# Fitting an antibody to an HPr domain

A glutamate sits on a strand in the middle of this binding site, where the starting antibody meets both its charged side chain and its backbone. It belongs to the target, an HPr domain-containing protein from unclassified Candidatus Omnitrophota.

Target sequence: MVTIKKKLVVRNKQGLHARPAALFVQIANKFDSEVTVVKDDLEVNGKSIMGILTLAAEKDSSITIIATGKDAHQALLELEKIVTVEETEQKHKAQDASLKARTEAHRGGQAPHSGGQVKHTSEGKAKRCSS

Starting antibody Fv: VH: QVQLQQSGPRLVRPSQTLSLTCAISGDSITNIKYAWSWIRQSPSRGLEWLGRTNANPYGRNYYAVSVKSRITVNPDTSRNQFTLQLNSVTPEDTALYYCARADKKDGVPIMFAYWGQGTLVTVSS VL: QSALTQPASVSGSPGQSITISCTGTSSDVGDLEHVSWYQQHPDKAPKVLLYDVSKRASGVSSRFSGSKSGNTASLTISGLQAEDQADYHCSSLINYYIWVFGGGTKLTVL

This is the structural model for those sequences.
């Protein structure tokens, strides 16, 4: 069981509300890992749309994402993109992720093997989250 | 002045559910600066953290691996209290039970700043 | 068996300094980033002394200090007093939301 913690600054022009919040939750739910998001001591379930909206995280505010599980590294990488990328880029990346998810669903959903060929060089550092 | 007042039965039969209540005065269970924990103490295991809640309906509770399948910690915001429920108890669950306020720094509960008076619970036939 | 190891007992004379160690016993404990220390007198609830390794809780005497080296945290009590006779417990956060306690150390003051 791996736990990764990262403090981020919200760069999305509109903050984590409405559409970015929905995308965040949609992506978070694709991973097995537990996801917790923290702002100003308020901690919420990152897979809950009401949780994310309750944070009221505006542009330039700080949040911390905590992911726990076997796919925690991948979850954090994808969620960081949503938090730190401008809205236009997030829309483009969401379209790309959706296309890749459909392609992988045809392969991954039919094949129980989780693609052991893709290895992460950050495994060692991720063990000790330096936040 | 913050106080944690515990209540609940002192004798529980094996296989039943142990249920304890911690009433908070001098602060609010919904204060986001705090988390609310149960900790127990026995001669054989010393102090043992059991679990916690934030009283936040959109957050999640955390539990010790050793009891995770049997434990629930429930906030009751209307009564400013939280409860421990430990199912399917055995004599190994005999201990002095404490509730505690965990103070947060940057969302992380970093210390148990206030403790209840303790409730000795015996599990036996 | 506890994930944190403390000596079962230590002793010292009034006015001296003593140190109580708290050592992680497995890789699951990590680097002891969020160690806290508690004093417990007989028939009393524990009382927090230190958090985040070395920071004193409100109202705690500067005679209590903490440090960490590798996977061992230490509580040092200087100017030992009779009232310091108690049990001392270390605790560490694991995986940011799971807490473990050491087995406790009984301090005897001559």
């Amino acid at each position: 069981m791996v736990t990764i913690k990262k403090k981020l600054v919200v760069r999305n022009k509109q903050g984590l509300h409405a559409r970015p919040a929905a995308l965040f939750v949609q992506i978070a739910n694709k991973f097995d890992s537990e996801v917790t998001v923290v702002k100003d001591d308020l901690e919420v379930n990152g897979k809950s749309i009401m949780g994310i909206l309750t944070l009221a995280a505006e542009k330039d505010s700080s949040i911390t994402i905590i992911a726990t599980g076997k796919d925690a590294h991948q979850a954090l990488l994808e969620l960081e993109k949503i938090v730190t990328v401008e809205e236009t880029e997030q829309k483009h990346k969401a379209q790309d992720a959706s296309l890749k998810a459909r392609t992988e669903a045809h392969r991954g959903g039919q094949a129980p093997h989780s693609g052991g060929q893709v290895k992460h060089t950050s495994e060692g550092k991720a063990k000790r989250c330096s936040s | 002045q913050v106080q944690l007042q515990q209540s609940g039965p002192r004798l529980v039969r094996p296989s039943q559910t142990l249920s304890l209540t911690c009433a908070i005065s001098g602060d609010s269970i919904t204060n986001i600066k705090y988390a609310w924990s149960w900790i127990r103490q026995s001669p054989s295991r010393g102090l043992e953290w059991l679990g916690r809640t934030n009283a936040n309906p959109y957050g999640r509770n955390y539990y010790a691996v050793s009891v995770k399948s049997r434990i629930t910690v429930n906030p009751d915001t209307s009564r400013n209290q939280f409860t421990l429920q430990l199912n399917s108890v055995t004599p190994e669950d005999t201990a002095l039970y404490y509730c505690a306020r965990a103070d947060k720094k940057d969302g992380v509960p970093i210390m148990f700043a206030y403790w209840g008076q303790g409730t000795l619970v015996t599990v036996s036939s | 068996q506890s994930a944190l190891t403390q000596p079962a007992s230590v002793s010292g004379s009034p006015g001296q300094s003593i140190t109580i160690s708290c050592t992680g016993t497995s890789s699951d404990v990590g680097d002891l980033e969020h160690v806290s220390w508690y004093q417990q007198h007989p028939d009393k609830a524990p009382k927090v002394l230190l958090y985040d390794v070395s920071k004193r809780a409100s109202g705690v005497s500067s005679r209590f200090s903490g440090s960490k080296s590798g996977n061992t945290a230490s509580l040092t009590i200087s100017g030992l007093q009779a009232e310091d006779q108690a049990d001392y417990h270390c605790s560490s956060l694991i995986n940011y939301y799971i807490w473990v306690f050491g087995g406790g150390t009984k301090l005897t003051v001559l």

Antibody residues carry HC or LC for heavy or light chain, while target residues, such as that glutamate, E43, have no prefix. Numbering is sequential along each chain. All structures here are computer models, and every outcome is a prediction drawn from them, not a measurement.

Trial 1. What do HC R60F, HC V108E and LC W99R do together? HC R60 rests on E34 and hydrogen-bonds to N45 and the V35 backbone, HC V108 grazes K5, and LC W99 has no stable contact. Prediction: the modelled interface improves, and all three substitutions stay. HC F60 lies against E34, T36 and N45, and HC E108 forms a salt bridge with K5, while LC R99 remains unengaged. As the antibody shifts, HC K104 pairs with E43 and LC Y96 leaves K5. The new charge pairs plausibly help, though no single substitution can take the credit.

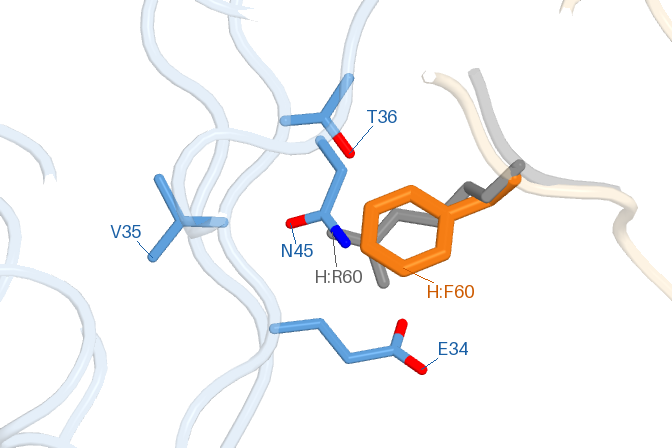
HC R60F near E34, V35, T36 and N45, with the old side chain overlaid in gray, the new one orange and the target's residues blue. Here and below, any dashes link polar atoms that lie close in one sampled model; the text goes by what most predictions agree on, which may be fewer bonds.

Trial 2. How does HC D106N fare, at a residue whose backbone hydrogen-bonds to D41? Prediction: it draws level with the best design so far and is not kept. The bond survives, as expected of one that needs no particular side chain, and LC Y96 now touches T3 and K5.

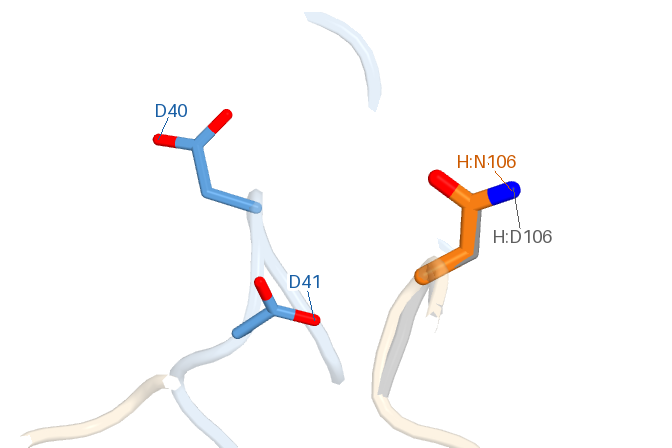
HC D106N beside D40 and D41.

Trial 3. What follows from HC I32V, HC K33H and LC L93S? HC I32 sits against D41 and L42, HC K33 only brushes D41, and LC L93 makes no lasting contact. Prediction: the trio comes out ahead and is carried forward. HC V32 keeps both neighbours, HC H33 presses against D41 and hydrogen-bonds to it, and LC S93 stays uninvolved. Elsewhere, HC Y62 gains a hydrogen bond to E34 and LC Y96 regains K5. The histidine's polar ring may suit the acidic loop, but it is not tested alone.

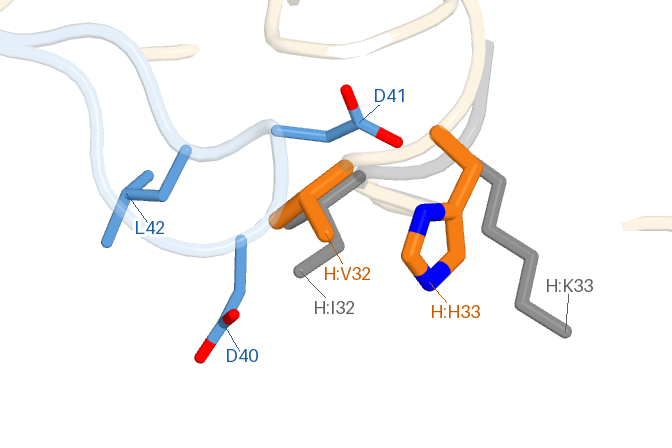
HC I32V and HC K33H by D40, D41 and L42.

Trial 4. What about HC Y58W, HC K104S and LC Y97L? HC Y58 covers M50 and G51 and bonds backbone to backbone with N45, HC K104 holds the D41 backbone and pairs with E43, and LC Y97 leans on I66. Prediction: the modelled interface deteriorates, so the set is dropped. HC W58 and LC L97 preserve the old contacts, but HC S104 hardly reaches D41. The hydrogen bonds from HC N54 to E43 and HC Y62 to E34 also go. The short, neutral serine, which cannot form a salt bridge, is the likeliest cause.

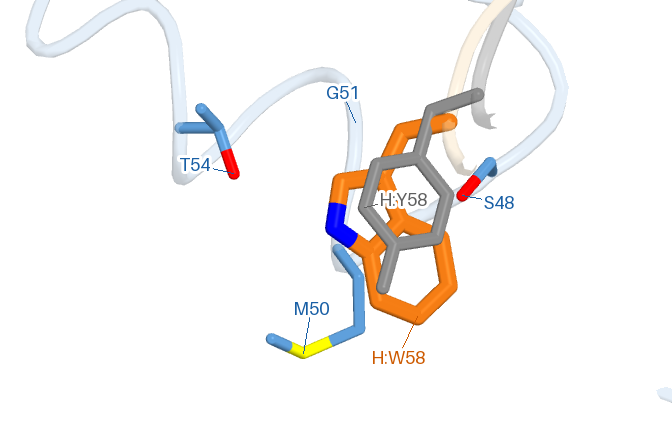
HC Y58W near S48, M50, G51 and T54.

Trial 5. Where do HC F60P, LC N95D and LC R99W lead? HC F60 contacts E34 and N45, LC N95 skims T3, and LC R99 has no regular partner. Prediction: this variant comes out behind and is set aside. HC P60 meets T36, E43 and V44 instead, LC D95 settles on T3, and LC W99 finds no partner. HC Y62 loses its bond to E34. Proline may reshape this part of CDR-H2, although a new negative charge near an acidic site could also contribute.

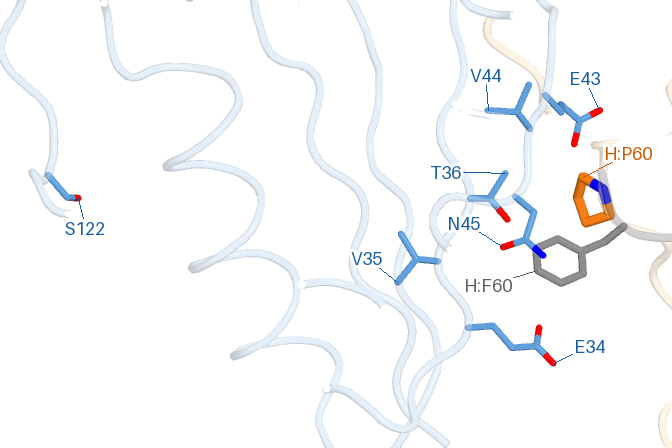
HC F60P among E34, T36, E43, V44 and N45.

Trial 6. What happens with HC R52Y, HC N54K and LC I94L? HC R52 forms a salt bridge with E43, HC N54 hydrogen-bonds to it, and LC I94 has no consistent contact. Prediction: the modelled interface deteriorates sharply, and none is kept. No new side chain holds the target steadily. LC Y97 moves from I66 to E43, HC V32 leaves L42, and HC Y62 loses its bond to E34. Dismantling the polar network around E43 probably explains much of the loss, and a lysine nearby does not appear to replace the arginine.

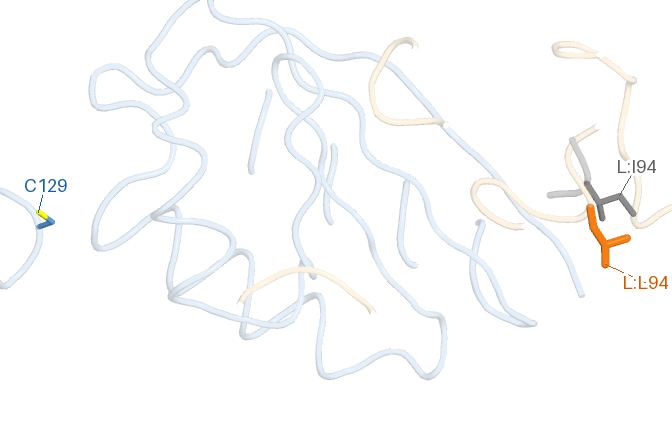
LC I94L near C129.

Trial 7. How do HC K104F, LC I94V and LC Y97W play out? HC K104 links D41 and E43, LC I94 is unengaged, and LC Y97 touches I66. Prediction: the combination falls far behind and is discarded. The model cannot place the antibody reliably, so there are no new contacts to interpret. Losing the lysine's charge is a reasonable suspect, in line with trial 4.

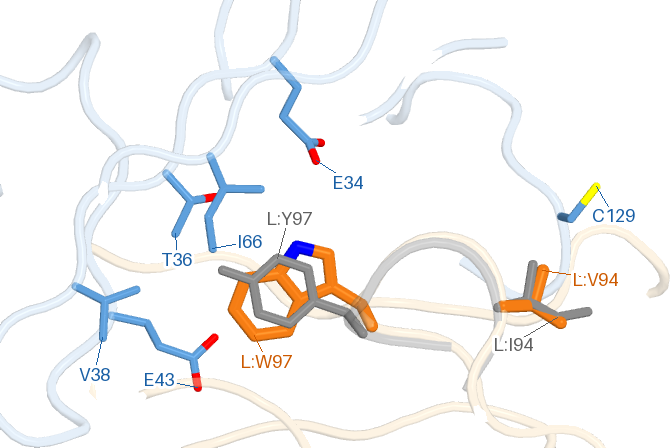
LC Y97W and LC I94V, overlaid on the earlier pose, with E34, T36, E43, I66 and C129.

Trial 8. What is the effect of HC I110T, in a CDR-H3 residue with no stable target contact? Prediction: the modelled interface is about as good as before, and isoleucine stays. Threonine makes no steady contact either, which may be why its smaller, more polar side chain matters little.

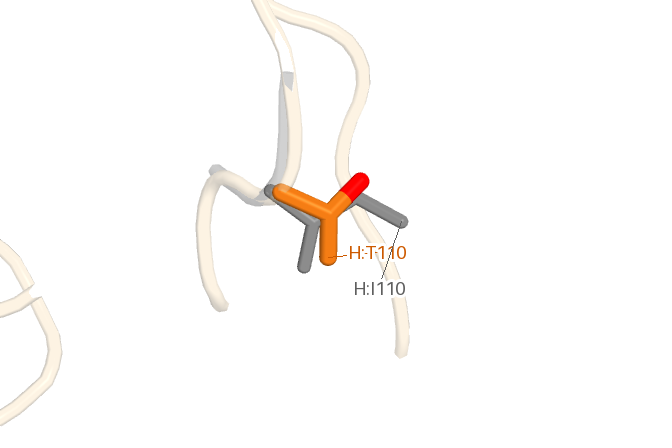
HC I110T, with no target residue close enough to draw.

Trial 9. What does LC Y96W do to a position resting on K5 and I66? Prediction: it comes out even and is not adopted. The larger ring also reaches T36 and E43, but LC Y97 loses I66 and HC Y62 its bond to E34. The gains and losses may cancel.

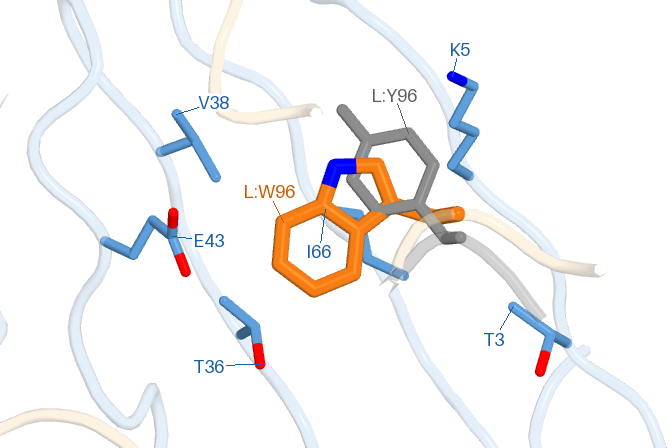
LC Y96W among K5, T36, E43 and I66.

Trial 10. What comes of HC V32T, LC Y96L and LC Y97R? HC V32 touches D41 and L42, both tyrosines touch I66, and LC Y96 also meets K5. Prediction: the variant is neither ahead nor behind, so the best design so far stands. HC T32 keeps only L42, and LC L96 lies on T3 and K5. LC R97 stays against I66, pairs with E34, and hydrogen-bonds to T36, T68 and the I66 backbone. These bonds may only repay the cost of stripping water from arginine, or offset the other substitutions.

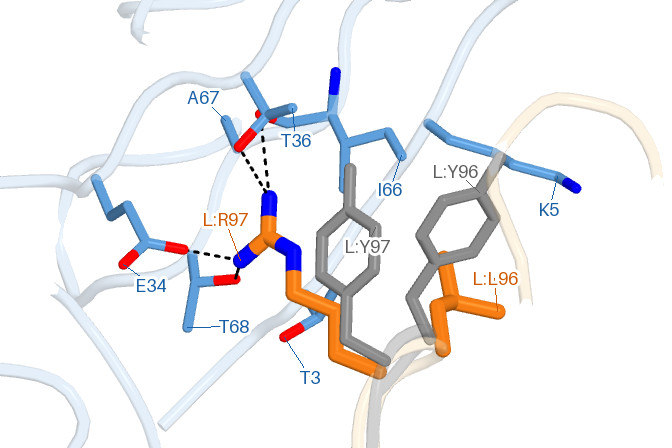
LC Y97R and LC Y96L near T3, K5, E34, T36, I66 and T68.

Trial 11. How does HC K105R compare, where lysine just grazes D41? Prediction: the modelled interface holds steady, and lysine remains. Arginine brings the same charge and an equally faint contact, so the target probably sees little difference.

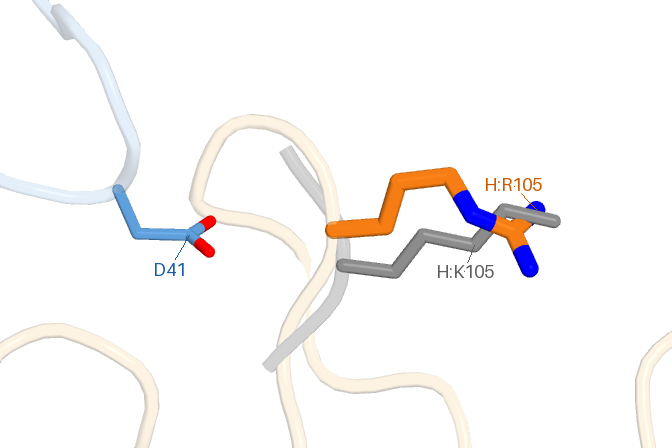
HC K105R beside D41.

Trial 12. What if HC V32I restores the original residue against D41 and L42? Prediction: the two designs finish about level, and valine stays. Isoleucine touches the same neighbours. This suggests that the gain in trial 3 comes from HC K33H, LC L93S or both.

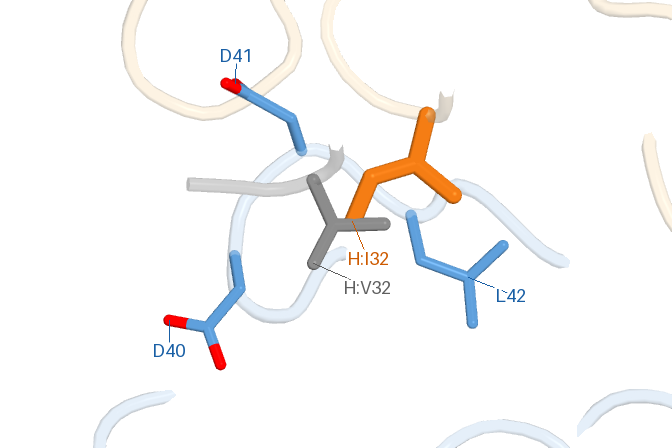
HC V32I by D40, D41 and L42.

Trial 13. What results from HC Y58H, HC K104E and LC Y96F? HC Y58 meets N45, M50 and G51, HC K104 holds D41 and E43, and LC Y96 touches K5 and I66. Prediction: the set lands far behind and is rejected. No dependable pose emerges. Repulsion between the new glutamate and the target's acids is plausible, but this trial cannot separate the substitutions.

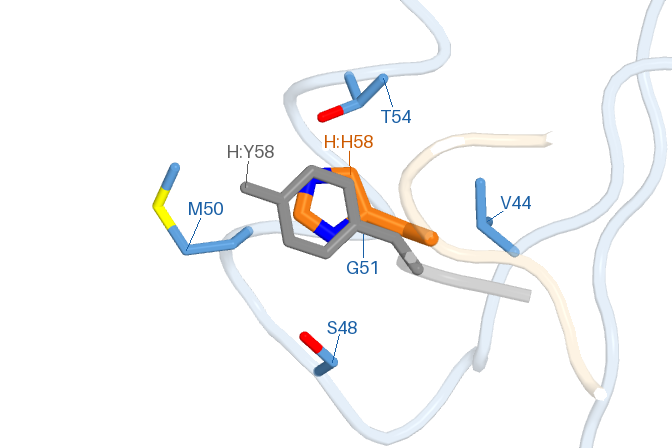
HC Y58H near V44, S48, M50, G51 and T54.

Trial 14. What does LC Y97P bring, replacing a ring that lies on I66? Prediction: the modelled interface improves, making this the best design so far. Proline has no steady target contact itself. Its neighbour LC Y96, however, leaves K5, settles against T36 and E43, and hydrogen-bonds to E43. Proline restricts the backbone and may shape CDR-L3 so that the tyrosine can reach the glutamate.

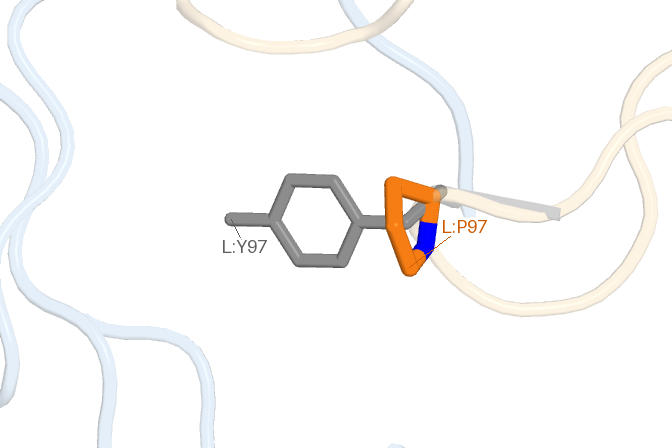
LC Y97P, with no target residue near enough to show.

Trial 15. What about HC G107W, where glycine's backbone hydrogen-bonds to D41? Prediction: the modelled interface deteriorates greatly, and glycine is retained. Tryptophan keeps that bond and adds packing against K5, V38, T64 and I66, while HC V32 picks up D41. However, HC D106 loses its backbone bond to D41 and a salt bridge it has by now formed with K7. The loop may need glycine's small size or flexibility more than extra packing.

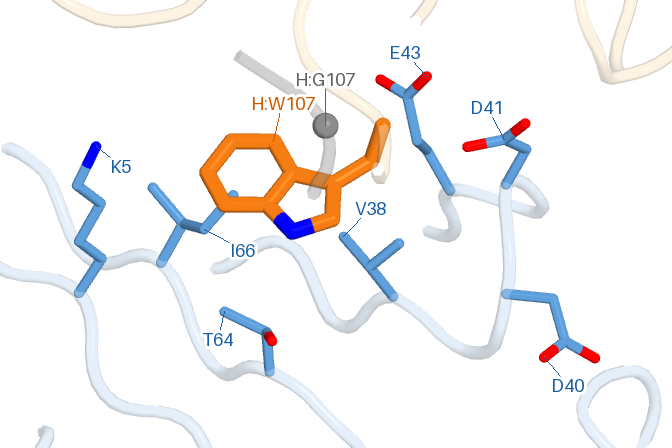
HC G107W among K5, V38, D41, T64 and I66.

Trial 16. What does HC K104E do alone, at the lysine joining D41 and E43? Prediction: it comes out far behind and is not kept. The antibody has no reliable placement, and here a single substitution is responsible. A negative charge beside these acids probably turns attraction into repulsion. The serine and phenylalanine variants also fit a need for positive charge.

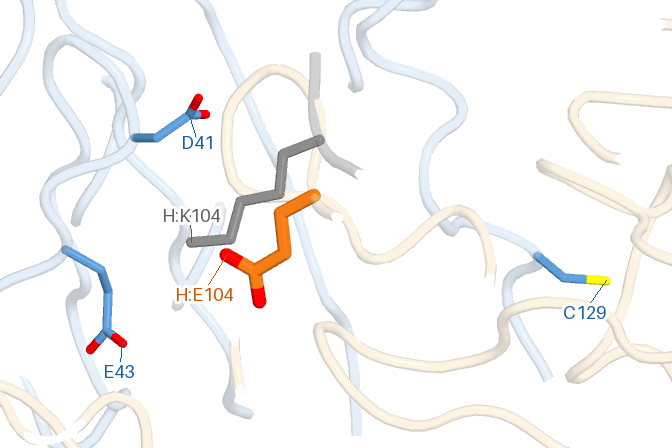
HC K104E near D41, E43 and C129.

The best design overall comes from trial 14 and is far ahead of the start in the prediction, with a confidently modelled interface. It carries HC I32V, HC K33H, HC R60F, HC V108E, LC L93S, LC Y97P and LC W99R.

Final sequence: VH: QVQLQQSGPRLVRPSQTLSLTCAISGDSITNVHYAWSWIRQSPSRGLEWLGRTNANPYGFNYYAVSVKSRITVNPDTSRNQFTLQLNSVTPEDTALYYCARADKKDGEPIMFAYWGQGTLVTVSS VL: QSALTQPASVSGSPGQSITISCTGTSSDVGDLEHVSWYQQHPDKAPKVLLYDVSKRASGVSSRFSGSKSGNTASLTISGLQAEDQADYHCSSSINYPIRVFGGGTKLTVL

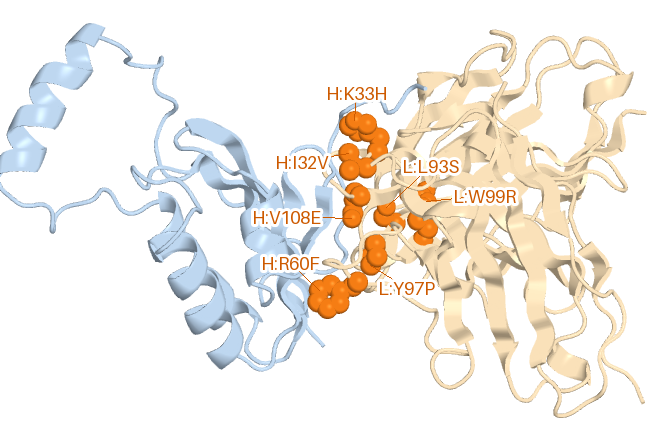
The final complex, with the target pale blue, the antibody pale orange and side chains that differ from the start as orange spheres.

For this target, the predictions favor positive charges and hydrogen-bond donors around E43 and D41. HC K104 has the clearest support, joined by HC R52, HC N54, HC N56 and LC Y96 at E43, and by HC H33 and the CDR-H3 backbone at D41. Around that centre, the best model places acidic HC E108 and HC D106 opposite K5 and K7, aromatic HC Y58 over M50 and G51, aromatic HC F60 against E34 and N45, and valine or isoleucine at HC 32 beside L42. Loop shape also seems to count, with glycine favored at HC 107 and proline at LC 97. The predictions argue against removing or reversing the charge at HC 104, replacing HC R52 and HC N54 together, putting a bulky ring at HC 107 and, less certainly, placing proline at HC 60.